The binder covered a mostly helical face of the target, a DUF503 domain-containing protein from Anaerolineae, together with the edge of a neighbouring strand. That surface mixes greasy patches with charged side chains of both signs. No laboratory measurement stands behind the structures or the outcomes described here; both are computed predictions.

Target sequence: MICVLECRFILPGCSSLKEKRSQVKPLINRLQREFNLSASEIDLQDIHDQAVIGCALISPDRVFMEKVMQRVVIFIEAYWKNMQLVDYKIEFY

The binder was an antibody Fv. Its residues carry the prefix H: (heavy chain) or L: (light chain) and are numbered sequentially along each chain; residues without a prefix belong to the target.

Starting design: VH: EVQLVESGGGLVQPGGSLRLSCAASGFTSNRYLVNWVRQAPGKGLEWVGFIFGRGTMITTEYSTSVKGRFTISRDNSKNTLYLQMNSLRAEDTAVYYCARREFPPDRYFWGQGTLVTVSS VL: DIQMTQSPSSLSASVGDRVTITCRASSSRGINHWYQQKPGKAPKLLIYDASSLYSGVPSRFSGSGSGTDYTLTISSLQPEDFATYYCQQDLYDSTTFGQGTKLEIK

This is the structural model for those sequences.
């Protein structure tokens, strides 16, 4: 079973794609390190002040995966102030 | 002015049940997480559990010491959270705090606590 | 679950002293925080995510560390700093407080 978290962000004051990458890459690296998951920018790559980041886990345990993804959302909301989380969704495949 | 007020503490026999309330007033954010944290007399802090999310996307988590016995719930119409405690034991004796972390603004508020005593 | 060990469990110090409290986690994953608690009061957040100063906390408080080892430092102790201090590891797998460090006036 695969669990996917999709997060959409606004990057206030970001005016170039180079600046966006410098803000997005540290978040992706931190999510991978702290939560032991796959993470990548998965949409809006050509838009300098928005980003969509996807996180993925594979496990037979649906409840565990949902718990981890909810803790990712809490982490972003509580500790990652450079980027504004607008919405998110959690899906299973 | 923002306030968190815990209530519902008291004396209860082992095996009994009790429901604590955490009433919130003066808060404007609808994006928040609430922790329940307890402290036995003369002891340190112990995390009990949390509730996070909105609408149908509600997540609750519990410490291993209370999982299966305690349930966190929310009544949005009353701006109140509850901790339902079942099968109480002497080791559940503590002051129980609710702690609300808001997003945004990034603020963290604690109530003054309510005492639960489990004793025969 | 994550185990958190604070050192020392108690400490006596004088106003103006530099004080250091340490915390060791059994896992390198998680987010570390520091809290202050005075008798009969609810805890207050001091430091979040190892080194970030919470709003309104005096700059004499600082946090450092990564992985399994974390430190809270008070650079010049004030009379209002006599309290119990807790570390907390949060978010990856579980949420756990350290046993506390009681800081007393000498």
């Amino acid at each position: 079973m695969i669990c996917v978290l999709e997060c959409r962000f606004i990057l206030p004051g970001c005016s170039s794609l180079k600046e966006k990458r410098s803000q997005v890459k540290p978040l992706i690296n931190r999510l991978q390190r702290e939560f032991n998951l796959s993470a990548s920018e998965i949409d809006l790559q050509d838009i300098h002040d928005q980003a969509v980041i996807g996180c993925a886990l594979i496990s037979p345990d649906r409840v565990f995966m949902e718990k981890v993804m909810q803790r990712v959302v809490i982490f972003i909301e509580a500790y990652w102030k450079n980027m504004q989380l607008v919405d998110y969704k959690i899906e299973f495949y | 002015e923002v306030q968190l007020v815990e209530s519902g503490g008291g004396l209860v026999q082992p095996g009994g049940s009790l429901r604590l309330s955490c009433a919130a007033s003066g808060f404007t954010s609808n994006r928040y997480l609430v922790n329940w944290v307890r402290q036995a007399p003369g002891k340190g802090l112990e995390w009990v559990g949390f509730i996070f999310g909105r609408g149908t996307m509600i997540t609750t988590e519990y410490s291993t010491s209370v999982k299966g016995r305690f349930t966190i719930s929310r009544d949005n119409s009353k701006n109140t959270l509850y901790l339902q405690m079942n099968s109480l034991r002497a080791e559940d004796t503590a002051v129980y705090y609710c702690a609300r972390r808001e997003f945004p603004p990034d603020r963290y508020f604690w109530g003054q606590g309510t005492l639960v005593t489990v004793s025969s | 679950d994550i185990q958190m060990t604070q050192s020392p469990s108690s400490l006596s110090a004088s106003v103006g002293d530099r004080v250091t409290i340490t915390c060791r986690a059994s896992s390198s994953r998680g987010i570390n925080h520091w809290y202050q608690q005075k008798p009969g009061k609810a805890p207050k957040l001091l430091i979040y995510d190892a080194s970030s100063l919470y709003s309104g906390v005096p700059s004499r408080f600082s946090g450092s560390g990564s992985g399994t080892d974390y430190t809270l430092t008070i650079s010049s102790l004030q009379p209002e700093d006599f309290a119990t201090y807790y570390c907390q590891q949060d978010l990856y797998d579980s949420t756990t407080f350290g046993q506390g460090t009681k800081l007393e006036i000498k």

In the starting model, the heavy chain lay over the helix running from K67 to Y79, with H:F50 and H:F52 against I74, H:R31 paired with E77, and H:D106 paired with K81. The light chain sat where that helix meets the one carrying R30, E34 and F35, and L:L91 and L:Y92 reached into the junction.

The first mutant carried L:D90T, in the third light-chain loop. L:D90 lay beside Y79 but made only marginal contact with it. The mutation exchanged a negative charge for a neutral, branched side chain. It was predicted to be strongly damaging, and the working design stayed as it was. The mutant's modelled placement was too uncertain to show what T90 did, so the contacts do not explain the loss.

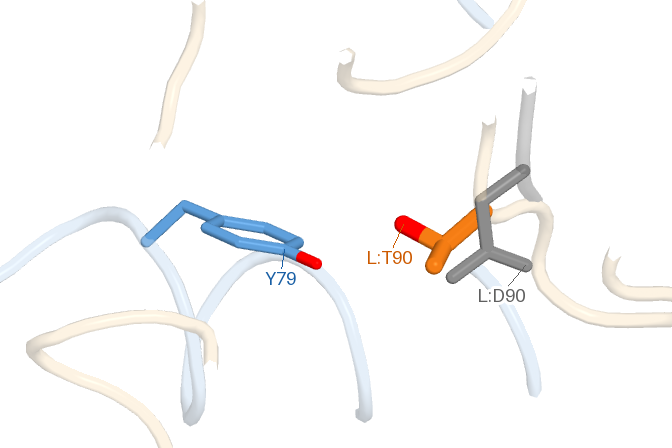
L:D90T beside target residue Y79, with the old side chain in gray, the new one in orange and the target in blue, the mutant laid onto the earlier pose. Only one of the repeated predictions is pictured each time, with dashes for its possible hydrogen bonds; the discussion ignores those that don't recur across predictions.

The next mutant combined H:F103H with L:I31H. H:F103, in the third heavy-chain loop, packed on E77 and A78; L:I31, in the first light-chain loop, packed on F75 and Y79. Both hydrophobic side chains became the more polar histidine. Predicted affinity decreased greatly, and neither mutation was kept. No reliable arrangement emerged for either histidine. Reduced hydrophobic contact may have contributed, but the two effects cannot be separated.

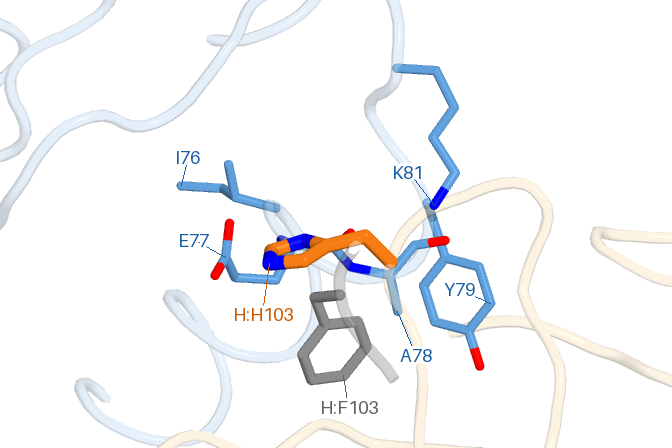
H:F103H near target residues I76, E77, A78, Y79 and K81, with the mutant laid onto the earlier pose.

L:I31E then placed an acid at the same light-chain position, where isoleucine still packed on F75 and Y79. This mutant was predicted to bind far better and became the working design. L:E31 kept its contact with Y79 and formed a salt bridge with K81, a plausible source of the gain because the charges are opposite. The whole pose also shifted, however: H:R54 now bonded to the backbone of L85 and H:M57 packed on Q70, while H:L33 left I74. The new charge pair may therefore be only part of the story.

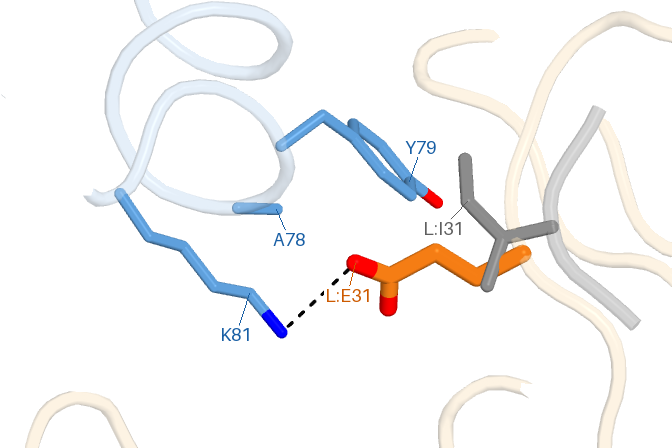
L:I31E near target residues A78, Y79 and K81, with the old binder laid onto the new pose.

L:D93W changed a small acid in the third light-chain loop that packed on R71. Tryptophan is much larger and carries no charge. The mutant was predicted to bind far worse, and L:D93 was retained. L:W93 touched both F35 and R71, but L:Y92 lost its packing on F35, and H:T59 lost its hydrogen bonds to K67 and Q70. The bulky ring probably disturbed its neighbours more than its own contacts repaid.

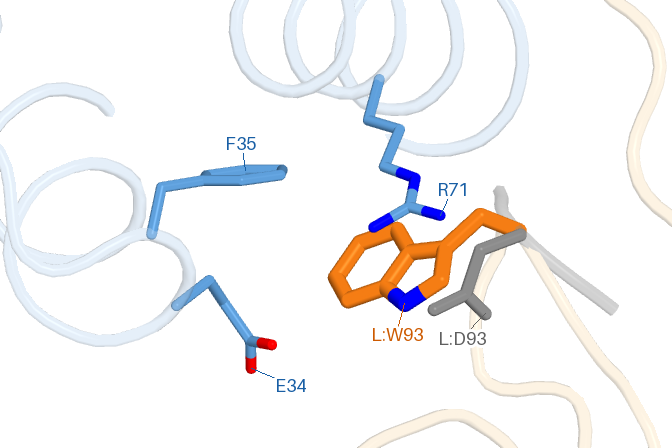
L:D93W near target residues E34, F35 and R71.

L:Y92S came next. L:Y92 hydrogen-bonded to E34 and packed on E34, F35, R71, I74 and F75, filling the junction between the helices. Serine kept a hydroxyl but gave up the aromatic ring. The mutation was predicted to be severely damaging and was not carried forward. The model gave no dependable position for S92; the likeliest reason for the loss is that so small a side chain could not replace the ring's packing.

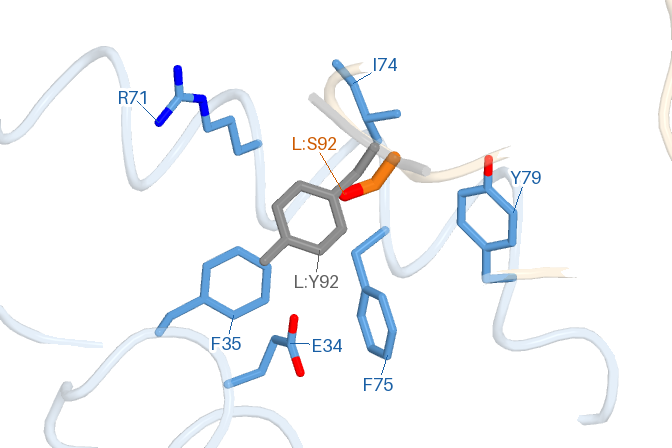
L:Y92S near target residues E34, F35, R71, I74, F75 and Y79, with the mutant laid onto the earlier pose.

A double mutant joined H:F52P to L:L91F. H:F52, in the second heavy-chain loop, packed on I74 and E77, while L:L91 made a backbone hydrogen bond to Y79. Predicted affinity decreased greatly, and the working design was unchanged. H:P52 kept only I74. L:F91 packed on E34 and F75 but lost the bond to Y79, and the pose moved, costing H:R54 its contacts with L85 and Y88. Lost contacts on both chains fit the outcome, without showing which mutation mattered more.

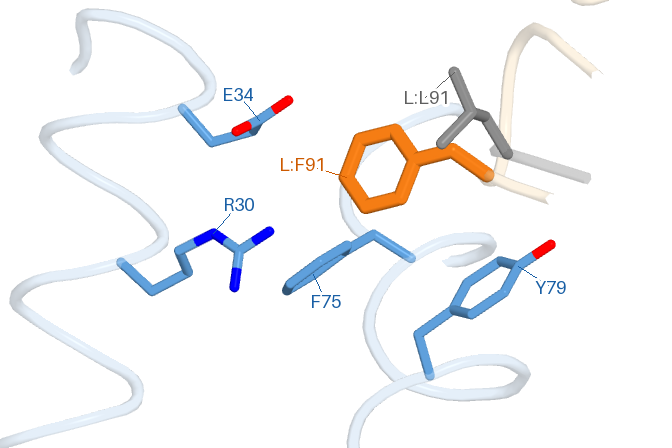
L:L91F near target residues R30, E34, F75 and Y79.

L:D90S returned to the position beside Y79. In the working design, L:D90 now hydrogen-bonded to Y79 and packed on it. Serine is smaller and uncharged, yet still able to hydrogen-bond. The mutant was predicted to bind far worse, so the aspartate stayed. Its pose was again unreliable. Losing the negative charge is a possible cause, shared with threonine at this position, but no contact confirms it.

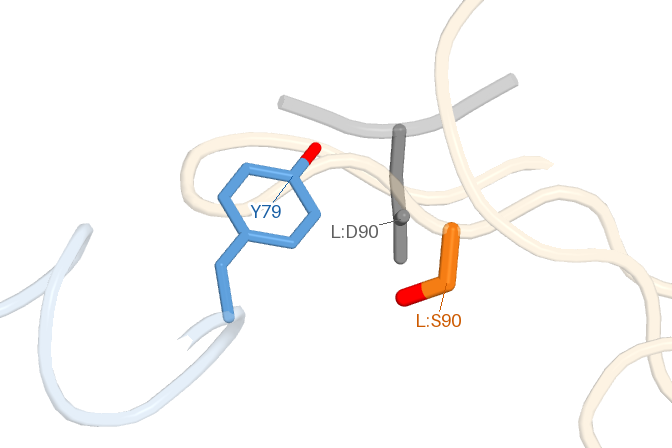
L:D90S near target residue Y79.

L:T95S altered a residue near the end of the same loop that had no steady contact with the target. The mutation removed one methyl group and kept the hydroxyl. It was predicted to be advantageous, by a plain margin, and was carried forward. L:S95 did not touch the target either. Elsewhere, H:R54 packed on L85, H:R101 on A78 and L:L91 on F75, while L:E31 gave up its salt bridge with K81. These contacts do not reveal how the mutation produced the gain.

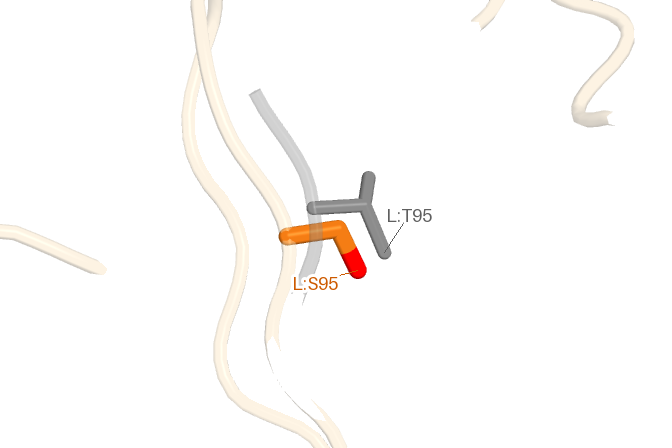
L:T95S, with no target residue close enough to be drawn.

The following mutant paired L:D90S with L:Y92V. L:D90 hydrogen-bonded to Y79 and packed on it; L:Y92 held its bond to E34 and its broad packing across both helices. Together the mutations were predicted to be strongly damaging, and neither was adopted. L:S90 retained the bond to Y79, and L:V92 still packed on F35, R71, I74 and F75, but contact with E34 vanished at that position. L:L91 also lost its hold on F75 and Y79. Valine's lack of a polar group may have mattered, though the pairing leaves its share open.

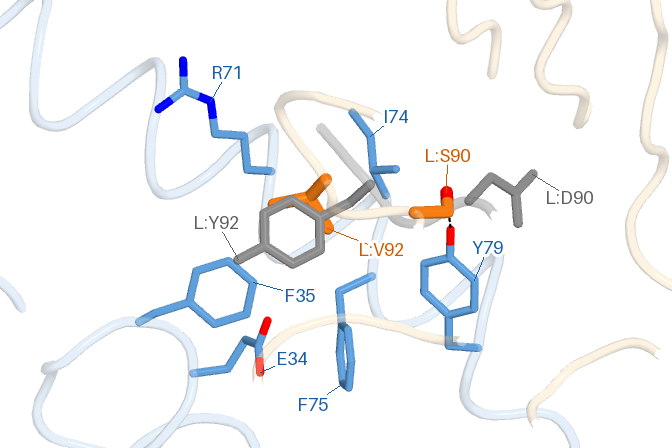
L:Y92V and L:D90S near target residues E34, F35, R71, I74, F75 and Y79.

L:Y92L tested a larger aliphatic side chain alone, in place of the tyrosine that bonded to E34 and packed among F35, R71, I74 and F75. Predicted affinity again decreased greatly, and the tyrosine remained. L:L92 packed on I74, F75 and Y79 but lost E34, F35 and R71. Leucine is hydrophobic enough for part of this site, but it probably could not replace the combination of ring and hydroxyl.

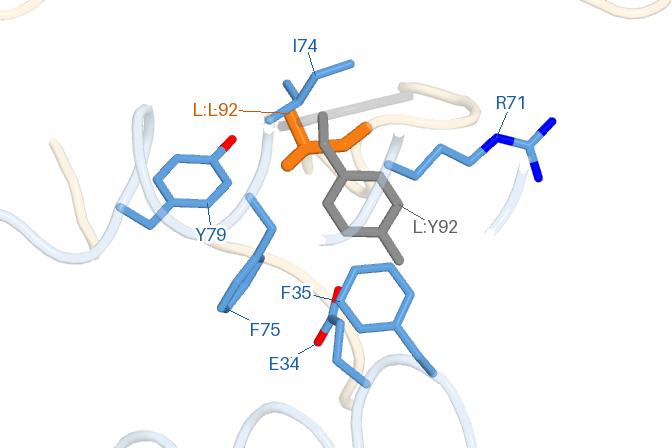
L:Y92L near target residues E34, F35, R71, I74, F75 and Y79.

L:L91M exchanged one flexible hydrophobic side chain for another. L:L91 packed on F75 and Y79 and made a backbone hydrogen bond to Y79. The mutation was predicted to be tolerated, with essentially no change in affinity, and leucine was kept. L:M91 preserved all of these contacts, as might be expected from its similar size and polarity.

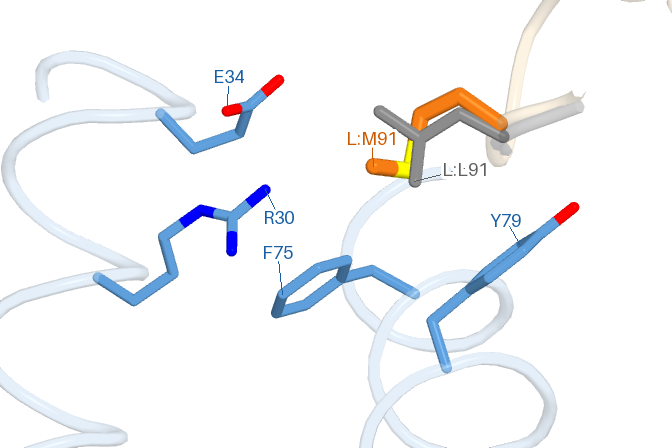
L:L91M near target residues R30, E34, F75 and Y79.

With L:Y92I, a branched aliphatic side chain replaced the tyrosine and its contacts with E34, F35, R71, I74 and F75. The mutant was predicted to bind far worse and was set aside. L:I92 packed on F35, R71 and F75 but lost E34 and I74. L:E31 gained a salt bridge with R30, which evidently did not compensate in the prediction. The missing hydroxyl and ring offer the simplest explanation.

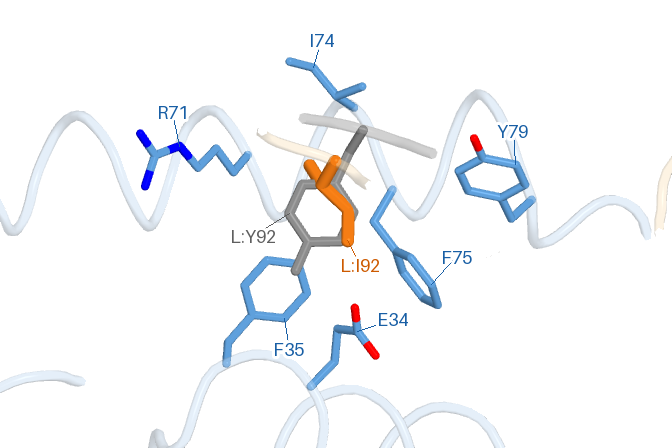
L:Y92I near target residues E34, F35, R71, I74, F75 and Y79.

H:R101F and L:L91H were then made together. The side chain of H:R101 hydrogen-bonded to the backbone of A78 and packed on that residue, although its positive charge lay close to K81. L:L91 packed on F75 and Y79, with its backbone bond to Y79. The pair was predicted to be severely damaging, and both original residues stayed. Neither new side chain had a trustworthy placement. Phenylalanine cannot make the arginine's side-chain hydrogen bond, and histidine is more polar than leucine; either change could have contributed.

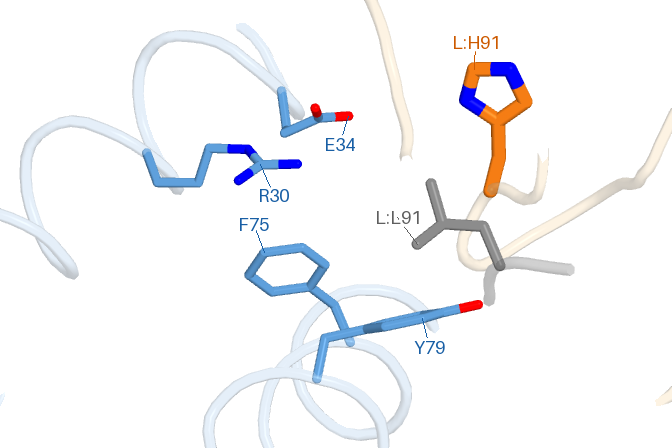
L:L91H near target residues R30, E34, F75 and Y79.

H:F52D put a short, charged side chain where phenylalanine packed on V73, I74 and E77. The mutant was predicted to bind worse, by a plain rather than a large margin, and was not carried forward. H:D52 scarcely met I74, and H:R54 lost contacts with L85, V86 and Y88, although H:R101 gained a hydrogen bond to Y79. A likely reason is that the acid was poorly suited to the hydrophobic surface of V73 and I74.

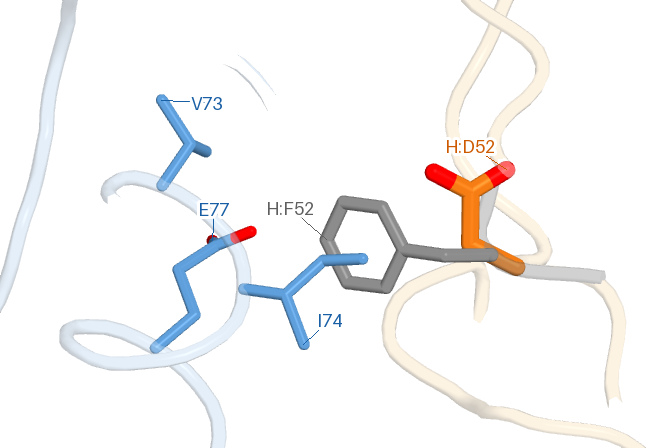
H:F52D near target residues V73, I74 and E77.

The next mutant combined H:F52Y with H:P105I. H:F52 again packed on V73, I74 and E77, while H:P105, in the third heavy-chain loop, had no steady target contact. Predicted affinity increased plainly, and both mutations entered the working design. H:Y52 still packed on V73 and I74 and added a hydrogen bond to E77; H:I105 remained out of contact. The tyrosine's added hydroxyl offers a visible reason for the gain, but a contribution from H:P105I cannot be excluded.

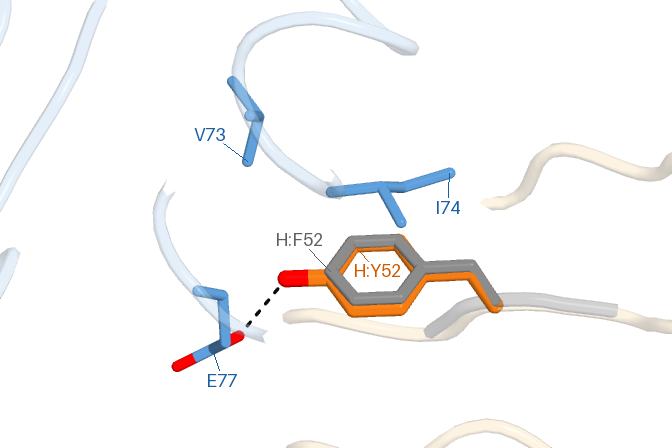
H:F52Y near target residues V73, I74 and E77.

L:Y92S was then tried again in this updated background, where the tyrosine still bonded to E34 and packed on E34, F35, R71, I74 and F75. It was once more predicted to be strongly damaging, and the working design did not change. This time the serine's position was clear: it packed on R71, I74 and F75 but no longer reached E34 or F35. H:M57 also lost contact with Q70 and V73. The smaller side chain probably left part of the junction unfilled.

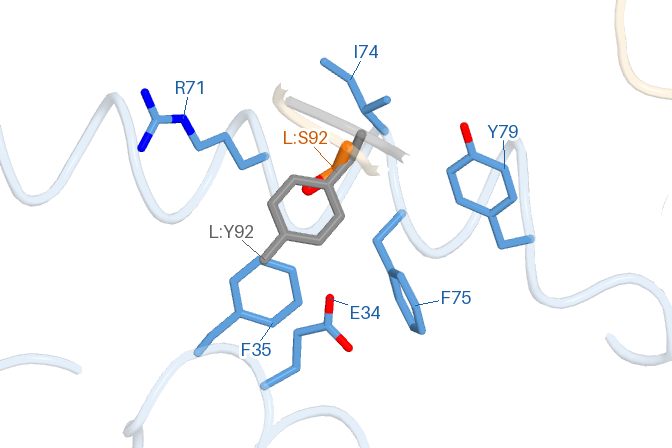
L:Y92S near target residues E34, F35, R71, I74, F75 and Y79.

Another double mutant carried L:Y92G and L:D93S. It removed the tyrosine's side chain altogether and replaced the acid that packed on R71 with a neutral residue. The combination was predicted to bind far worse, and neither mutation was retained. No dependable pose was obtained. Loss of the tyrosine's packing is a reasonable explanation, but the share due to L:D93S remains unknown.

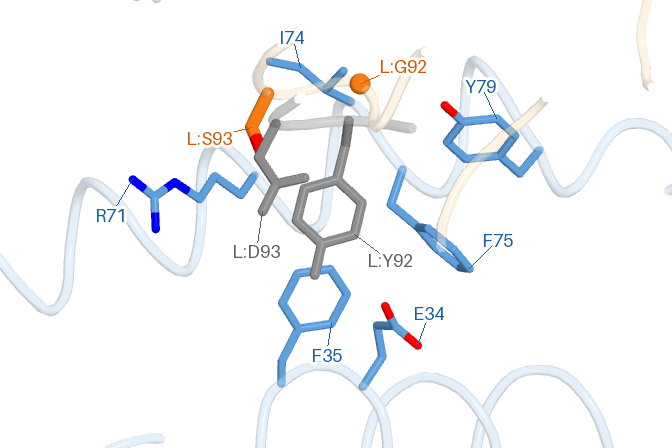
L:Y92G and L:D93S near target residues E34, F35, R71, I74, F75 and Y79.

The best design overall was therefore the one carrying L:I31E, L:T95S, H:F52Y and H:P105I, predicted to bind far better than the starting design.

Final design: VH: EVQLVESGGGLVQPGGSLRLSCAASGFTSNRYLVNWVRQAPGKGLEWVGFIYGRGTMITTEYSTSVKGRFTISRDNSKNTLYLQMNSLRAEDTAVYYCARREFPIDRYFWGQGTLVTVSS VL: DIQMTQSPSSLSASVGDRVTITCRASSSRGENHWYQQKPGKAPKLLIYDASSLYSGVPSRFSGSGSGTDYTLTISSLQPEDFATYYCQQDLYDSSTFGQGTKLEIK

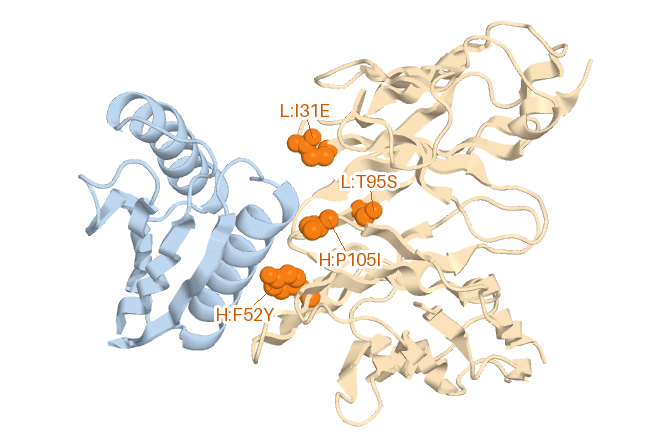
The whole final complex, with the target in pale blue, the binder in pale orange and the side chains that differ from the start shown as orange spheres.

The predictions favored a binder that filled the junction between the two helices with a tyrosine at L:92. That residue combined packing on F35, R71, I74 and F75 with a hydrogen bond to E34. Serine, leucine and isoleucine each failed there on their own, so neither a hydroxyl nor greasy bulk alone was enough. Valine and glycine also fared badly, but only alongside other mutations.

Next to it, the predictions favored keeping aspartate at L:90, facing Y79, since both threonine and serine were damaging alone; the reason remained uncertain, as serine could still bond to Y79. Aspartate at L:93, near R71, was preferred to bulky tryptophan, while serine there was tested only with L:Y92G. At L:91, a flexible hydrophobic side chain suited F75 and Y79: leucine and methionine were equivalent, whereas phenylalanine and histidine appeared only in damaging pairs.

At L:31, glutamate was strongly preferred to isoleucine. An acid suited the neighbourhood of K81, although the salt bridge was absent from the final model, where L:D49 paired with K81 instead. At H:52, an aromatic side chain suited V73 and I74, and tyrosine could also bond to E77; aspartate was unfavorable, and proline was tested only in a damaging pair. The benefit of tyrosine there was never separated from that of H:P105I.

The final model also retained charge pairs between H:R31 and E77, H:E61 and both K67 and R71, and H:D106 and K81. These were sensible features to preserve, though no mutation tested them. H:F103 and H:R101 also seemed worth keeping, but each was changed only alongside another residue. Finally, the gain from L:T95S showed that a residue without target contact could still matter in the predictions, even when the model did not show why.